The target is an HNHc domain containing protein: MRKREKEYLSKVADIGCIICYRLGYAGTPAEIHHIRGLGLGMGVRNSHDNVIPLCPEHHRGTSAGYHGMGRKAWEKKHETTEQQLLEQVKEMLNDEEIESS

The starting antibody Fv, with its heavy chain (HC) and light chain (LC) each numbered sequentially: VH: QVQLLESGGKLVKPGGSLRLSCAASGFTFDFYFLIWIRQAPGKGLEWISYISVDENNIIYADSLMGRFTISRDNAKNSLYLQMNSLRTEDTAVYYCARKRFSAVPSGFNYRIFVHWGQGTLVTVSS VL: DIVMTQSPLSLPVTPGEPASISCRSSQSLLSSNGSNRVEWYLQKPGQSPQLLIYLGSRRASGVPDRFSGSGSGTDFTLKISRVEAEDAGVYYCMQNLQYPHTFGGGTKVEIK

A model of the two together, with the target as the first chain:
């Protein structure tokens, strides 16, 4: 994995849990979740940038977590989609990149 | 480009009501916390309220004593502040603001007030 | 609520000279991961506030390096190494460790 790709994952993790953010709680420590619902065609490599940050509860927990509930139930519970959350993460990081330049 | 434009400030009598609006453009409105901040003439800044993206987490400064209601309409890209039982000490310029996360290497997110509106003046006077 | 106390209230400065503004909090602003949750803002006459410093010591994008922040825990300082005419305005510290986020009372920097 390239150095630039590792730096991107660190920036994503530093956002904190994106579900907690949407609930009004910023700064919840997060792990990297590789999203699965993009519908990429055969032969298209999934980008290393298709990641969102989730805390352990929202990533792996039984009552509120992606892996505990499965994608469809999780998206229904949180009233959003993996794709919408990915778009949110990318926009939030673009704000920082504009400021940094 | 990110723009926030407050409106609705005017002269009202004590005990009156007023609704402020903040029109947003240049960003995906549904992705961000939105905040009201005020500044009384010749005084410092006072954070007064915020509303979460999903509208389910709302916090007010204790000084408001339940008299104000923040709301948002994500379909109209608009933030609102309903002010009731107005008092002379509510006289201020009211700003809406959007925070940005700064992703810093220490493994936590960080909120920065990056985009502020121009403000709208509310005057409460008999 | 966390009280933020700034000093001085007014700071007249000759162009080219340094300036120093103090901010003291009623409780530690050091988060569990070692970050100081304090920001500094400048409000120029007739303008909305603009961010200068975040996390106690990091300059926001586009802020000249003559601005620096320091301190830890409860005591924080903003320094301007060589004040310029455009630095006039009211400076505020703000804590974002806990809600409600609270501001200091402001320090008016005047250019003599």

All structures, gains, losses and neutral effects described here are computed estimates, not measurements.

The first design combines HC T28Y and F33I in CDR-H1. The starting antibody has no reliable pose, so neither original residue has known contacts. The pair is predicted to be harmful and is dropped. The pose remains unresolved, leaving no contacts to explain why.

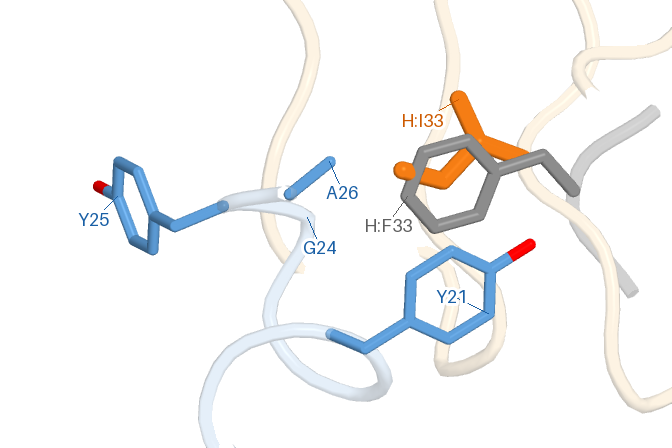
HC F33I near target Tyr21, Gly24, Tyr25 and Ala26, with the old side chain gray, the new one orange and target residues blue. In every panel, a dashed line is a polar contact in that particular model; the text counts only contacts that most of the models share.

HC R100I and N109Y alter CDR-H3, again at residues with no assignable partners. This design comes out behind the start in the prediction. It also lacks a dependable pose, so the cause is unclear.

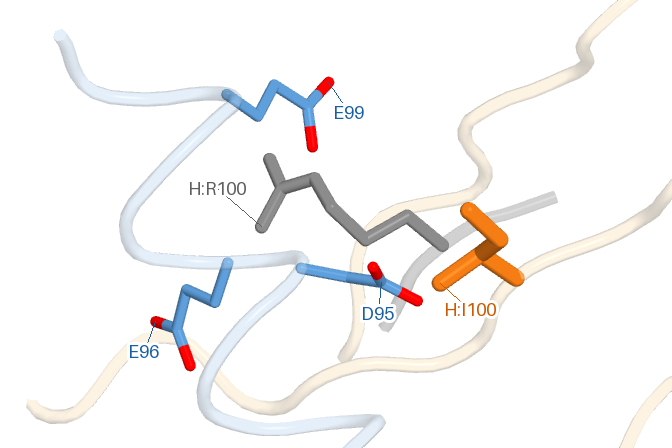
HC R100I beside target Asp95, Glu96 and Glu99.

HC D54T in CDR-H2 and S102R in CDR-H3 also replace residues whose contacts are unknown. The calculation favors the pair, making this the best design so far. A defined pose emerges: HC Thr54 packs against target Arg22 and Leu23 and hydrogen-bonds to the Arg22 backbone through both backbone and side chain, while HC Arg102 forms a salt bridge with target Glu96. Removing an acid and adding a base plausibly suits this acid-rich site, though neither mutation can be credited alone.

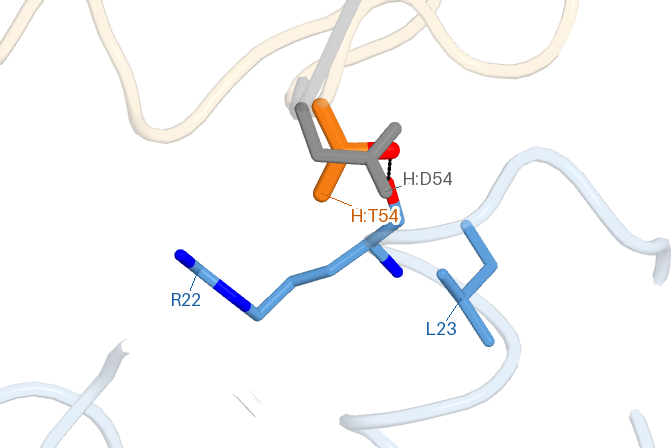
HC D54T with target Arg22 and Leu23.

On that background come HC F31Y and Y50T. In CDR-H1, HC Phe31 lies against target Glu87, Gln88 and Glu91, its backbone hydrogen-bonded to Gln88; in CDR-H2, HC Tyr50 grazes target Gly24. The combination is predicted to be deleterious and is set aside. The pose becomes uncertain, perhaps through the added hydroxyl at HC 31 or the missing ring at HC 50.

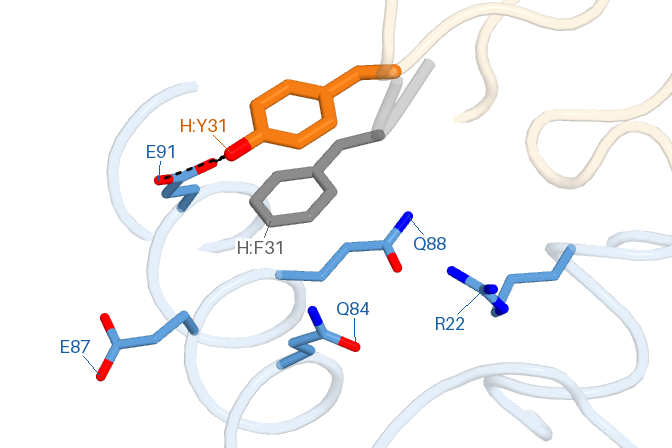
HC F31Y among target Arg22, Gln84, Glu87, Gln88 and Glu91.

HC Y32L replaces a CDR-H1 tyrosine that both rests on and hydrogen-bonds to target Glu91. It comes out far behind in the prediction, with no reliable placement on the target. Leucine offers neither a hydroxyl nor a flat ring, suggesting that one or both help anchor this loop to the target helix.

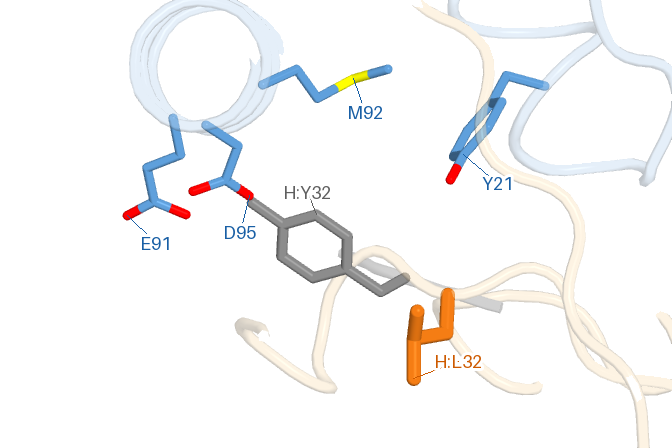
HC Y32L with target Tyr21, Glu91, Met92 and Asp95.

HC T54I changes the threonine bonded to the target Arg22 backbone, alongside HC H115K, at a CDR-H3 residue that only brushes target Asp95. The calculation strongly disfavors this design, and its pose is unresolved. Isoleucine keeps threonine's branching but cannot make its side-chain hydrogen bond, a likely cost, although the lysine may contribute.

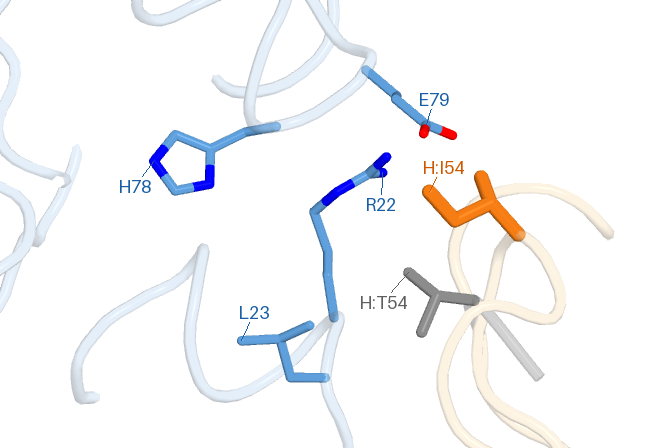
HC T54I near target Arg22, Leu23, His78 and Glu79.

HC F27L and F101L turn phenylalanines into leucines. HC Phe27 in CDR-H1 has marginal contact with target Glu91, whereas HC Phe101 in CDR-H3 packs against target Asp14 and Ile15. Together they are predicted to be very harmful and are discarded. No clear pose survives. Losing the more engaged ring at HC 101 is the likelier cause, but it is not tested alone.

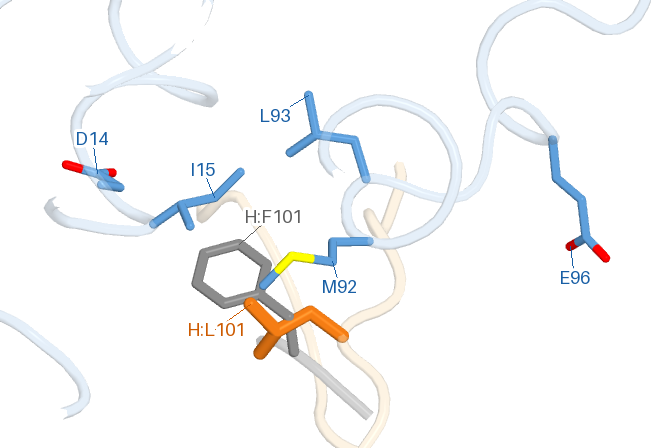
HC F101L among target Asp14, Ile15, Met92, Leu93 and Glu96.

HC F33L and N57R both face one stretch of the target. HC Phe33 rests on target Tyr21 and Gly24, and HC Asn57 in CDR-H2 hydrogen-bonds to that glycine's backbone. The design comes out far ahead in the prediction, and both mutations are carried forward. HC Leu33 still packs against target Tyr21 and adds a backbone hydrogen bond to it. HC Arg57 keeps the bond to target Gly24 while lying across Gly24 and Tyr25, and HC Tyr32 gains contact with target Met92. A smaller residue at HC 33 may let the loops seat more closely while the longer arginine covers more surface.

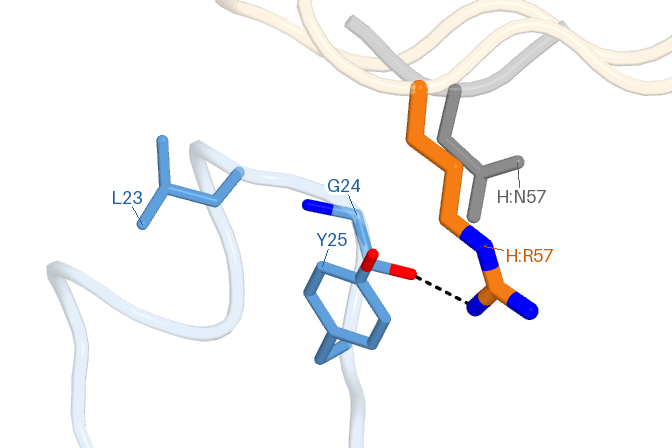
HC N57R beside target Leu23, Gly24 and Tyr25.

HC T28Y and N109Y now appear together. HC Thr28 hydrogen-bonds to target Glu91 through backbone and side chain, and HC Asn109 contacts target Gly27. The pair is predicted to be strongly deleterious and is not kept. The pose shifts: HC Tyr109 reaches target Asp14 and Leu93, but HC Tyr28 finds no lasting partner. HC Arg100 and Arg102 gain salt bridges to target Glu97, while HC Arg100 leaves target Glu99 and HC Tyr32 leaves target Met92. The bulky rings seem to disrupt more than the new contacts repay.

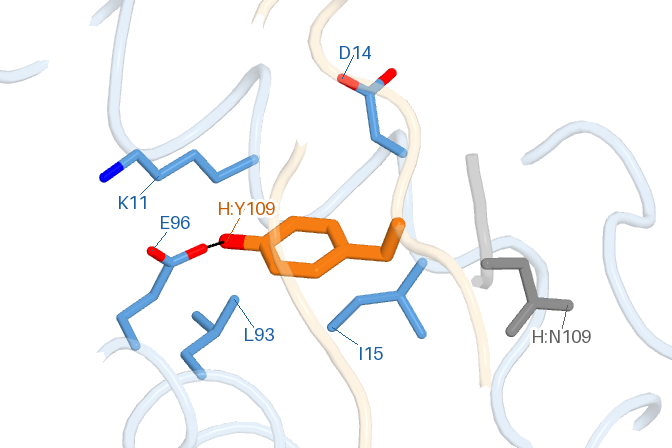
HC N109Y, with the old binder laid onto the new pose, near target Lys11, Asp14, Ile15, Leu93 and Glu96.

HC N56I replaces a CDR-H2 asparagine that sits against target Leu23. The calculation heavily disfavors it, and the antibody no longer has a trustworthy pose. Despite the hydrophobic neighbor, a branched side chain may fit poorly here, possibly because asparagine supports a turn that isoleucine resists.

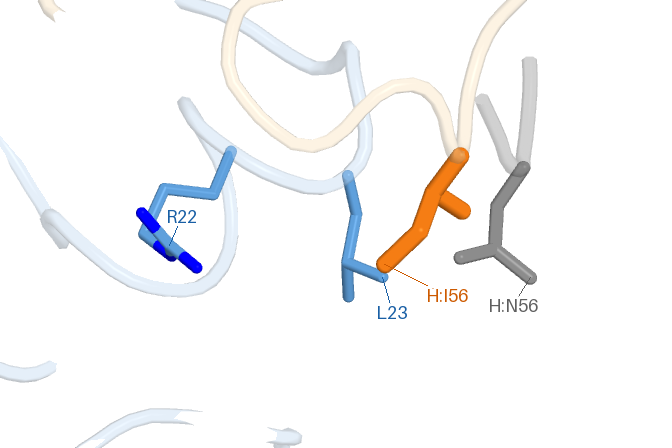
HC N56I, laid onto the earlier design's pose, with target Arg22 and Leu23.

HC R57L exchanges the arginine covering target Gly24 and Tyr25 for leucine. This is predicted to be harmful, so arginine stays. HC Leu57 still touches target Gly24 but loses the hydrogen bond and the Tyr25 contact, and HC Tyr32 parts from target Met92. The position appears to reward both reach and a hydrogen-bond donor.

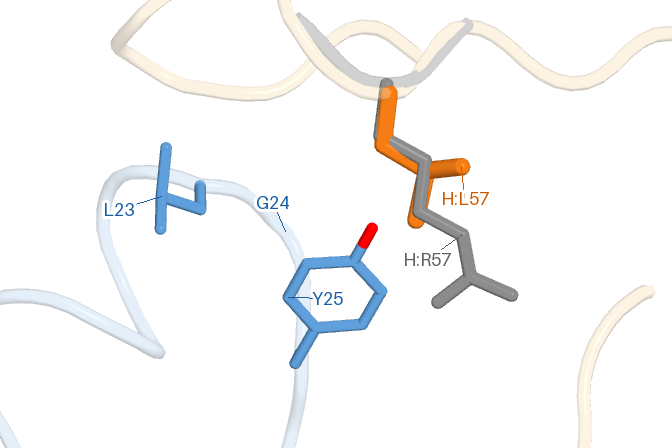
HC R57L beside target Leu23, Gly24 and Tyr25.

HC F31S removes the ring lying on target Glu87, Gln88 and Glu91, while LC S61Q lengthens a CDR-L2 residue that skims target Glu99 and Ser100. The design falls far behind in the prediction and has no settled pose. Serine probably cannot replace the ring's broad packing, though the LC mutation may share responsibility.

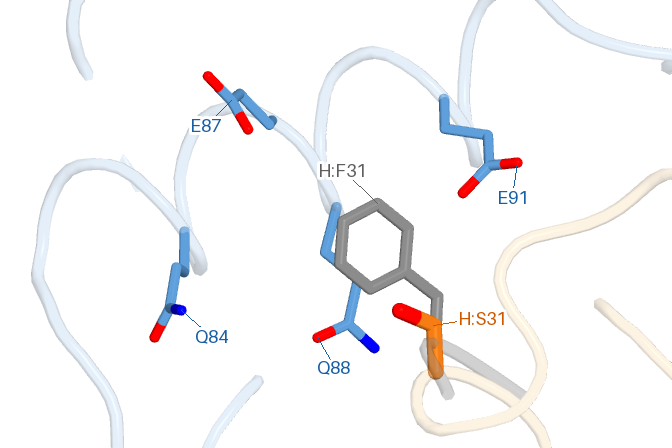
HC F31S with target Gln84, Glu87, Gln88 and Glu91.

HC L33E puts an acid in place of the leucine that packs against target Tyr21 and bonds to it through the backbone. It is predicted to be beneficial and gives the best design so far. HC Glu33 retains the packing but not the bond, and HC Tyr50 loses a hydrogen bond to the target Gly24 backbone, while HC Arg111 gains contact with target Ala26. These mixed changes do not readily explain the gain.

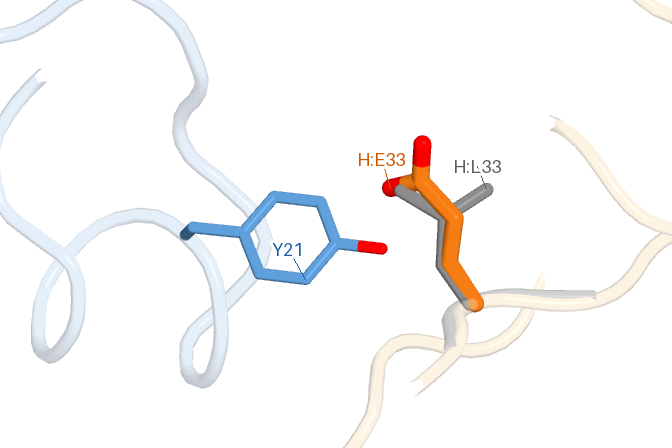
HC L33E next to target Tyr21.

HC A103I and S106G modify CDR-H3, where the HC Ala103 backbone hydrogen-bonds to target Glu96 and HC Ser106 has no consistent partner. The pair is predicted to be neutral and is not adopted. HC Ile103 keeps the bond and adds packing against target Asp14 and Glu96; HC Gly106 stays unengaged. HC Arg100 gains a salt bridge to target Asp95, and HC Arg102 gains contacts with target Glu96 and Glu99. However, HC Tyr32, Phe101 and Asn109 lose packing against target Met92, Asp14 and Ile15, respectively, so the changes may cancel.

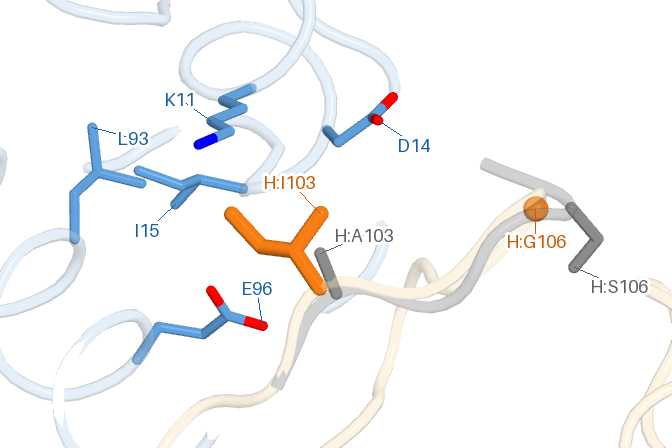
HC A103I and S106G with target Lys11, Asp14, Ile15, Leu93 and Glu96.

In the same loop come HC R100K and G107R. HC Arg100 lies against target Asp95 and Glu99, forming a salt bridge with the latter, and HC Gly107 just reaches target Asp14. The mutations are predicted to be harmless but bring no advantage, so neither is kept. HC Lys100 preserves those interactions and adds a hydrogen bond to the target Asp95 backbone, while HC Arg107 makes no persistent contact. Either long cation seems adequate at HC 100.

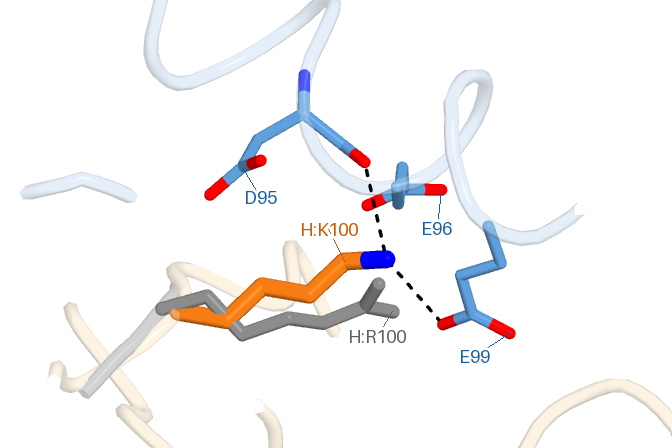
HC R100K beside target Asp95, Glu96 and Glu99.

HC S52A and V53P change CDR-H2. HC Ser52 lightly touches target Arg22, Leu23 and Gly24, and HC Val53 packs against target Arg22 with a hydrogen bond between their backbones. The design comes out level in the prediction and is left aside. HC Ala52 keeps the light contacts. HC Pro53, which has no backbone NH, loses the bond but extends its packing to target Tyr21, and HC Arg111 leaves target Ala26. The added packing may offset these losses.

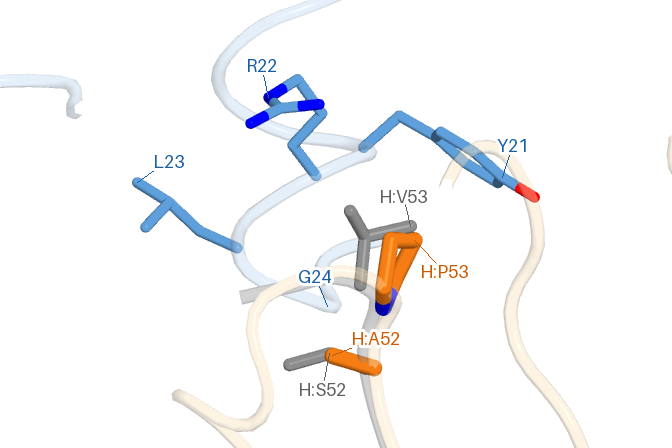
HC V53P and S52A with target Tyr21, Arg22, Leu23 and Gly24.

The overall best design carries HC F33E, D54T, N57R and S102R, and comes out far ahead of the start in the prediction, with a confidently modelled interface: VH: QVQLLESGGKLVKPGGSLRLSCAASGFTFDFYELIWIRQAPGKGLEWISYISVTENRIIYADSLMGRFTISRDNAKNSLYLQMNSLRTEDTAVYYCARKRFRAVPSGFNYRIFVHWGQGTLVTVSS VL: DIVMTQSPLSLPVTPGEPASISCRSSQSLLSSNGSNRVEWYLQKPGQSPQLLIYLGSRRASGVPDRFSGSGSGTDFTLKISRVEAEDAGVYYCMQNLQYPHTFGGGTKVEIK

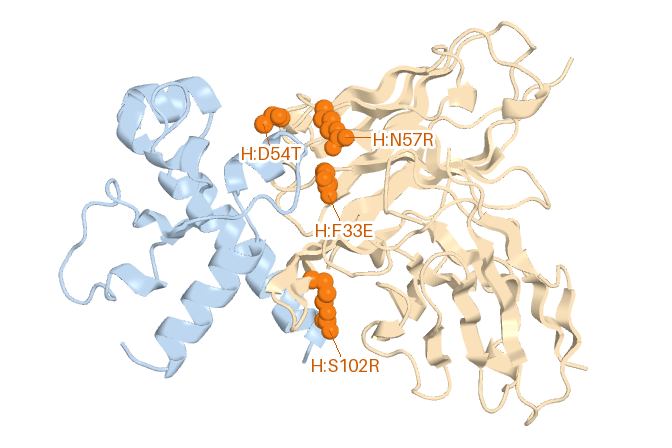
The whole final complex, with the target pale blue, the binder pale orange and side chains that differ from the start as orange spheres.

The predictions favor a binder that engages this target mostly through the HC. Along target Tyr21 to Ala26, they prefer a small hydroxyl-bearing threonine at HC 54, asparagine at HC 56 and a long hydrogen-bond donor, arginine, at HC 57. Glutamate is preferred to leucine at HC 33, for unclear reasons.

On the target helices, they favor keeping aromatic rings: HC Phe31 and Tyr32 around target Glu91, supported by hydrogen bonds from HC Thr28, and HC Phe101 against target Ile15, Met92 and Leu93. The acidic stretch suits cations, with HC Arg98 at target Asp95 and arginine or lysine at HC 100 facing target Glu99. HC Arg102 is retained, although its salt bridge is not among the final design's steady contacts. HC 52, 53, 103, 106 and 107 tolerate the tested mutations without predicted gain.

The clearest things to avoid are leucine at HC 32 or 57 and isoleucine at HC 56, each disfavored on its own. Paired mutations also argue, less directly, against isoleucine at HC 54, tyrosines at HC 28 and 109, and removing the rings at HC 31 and 101.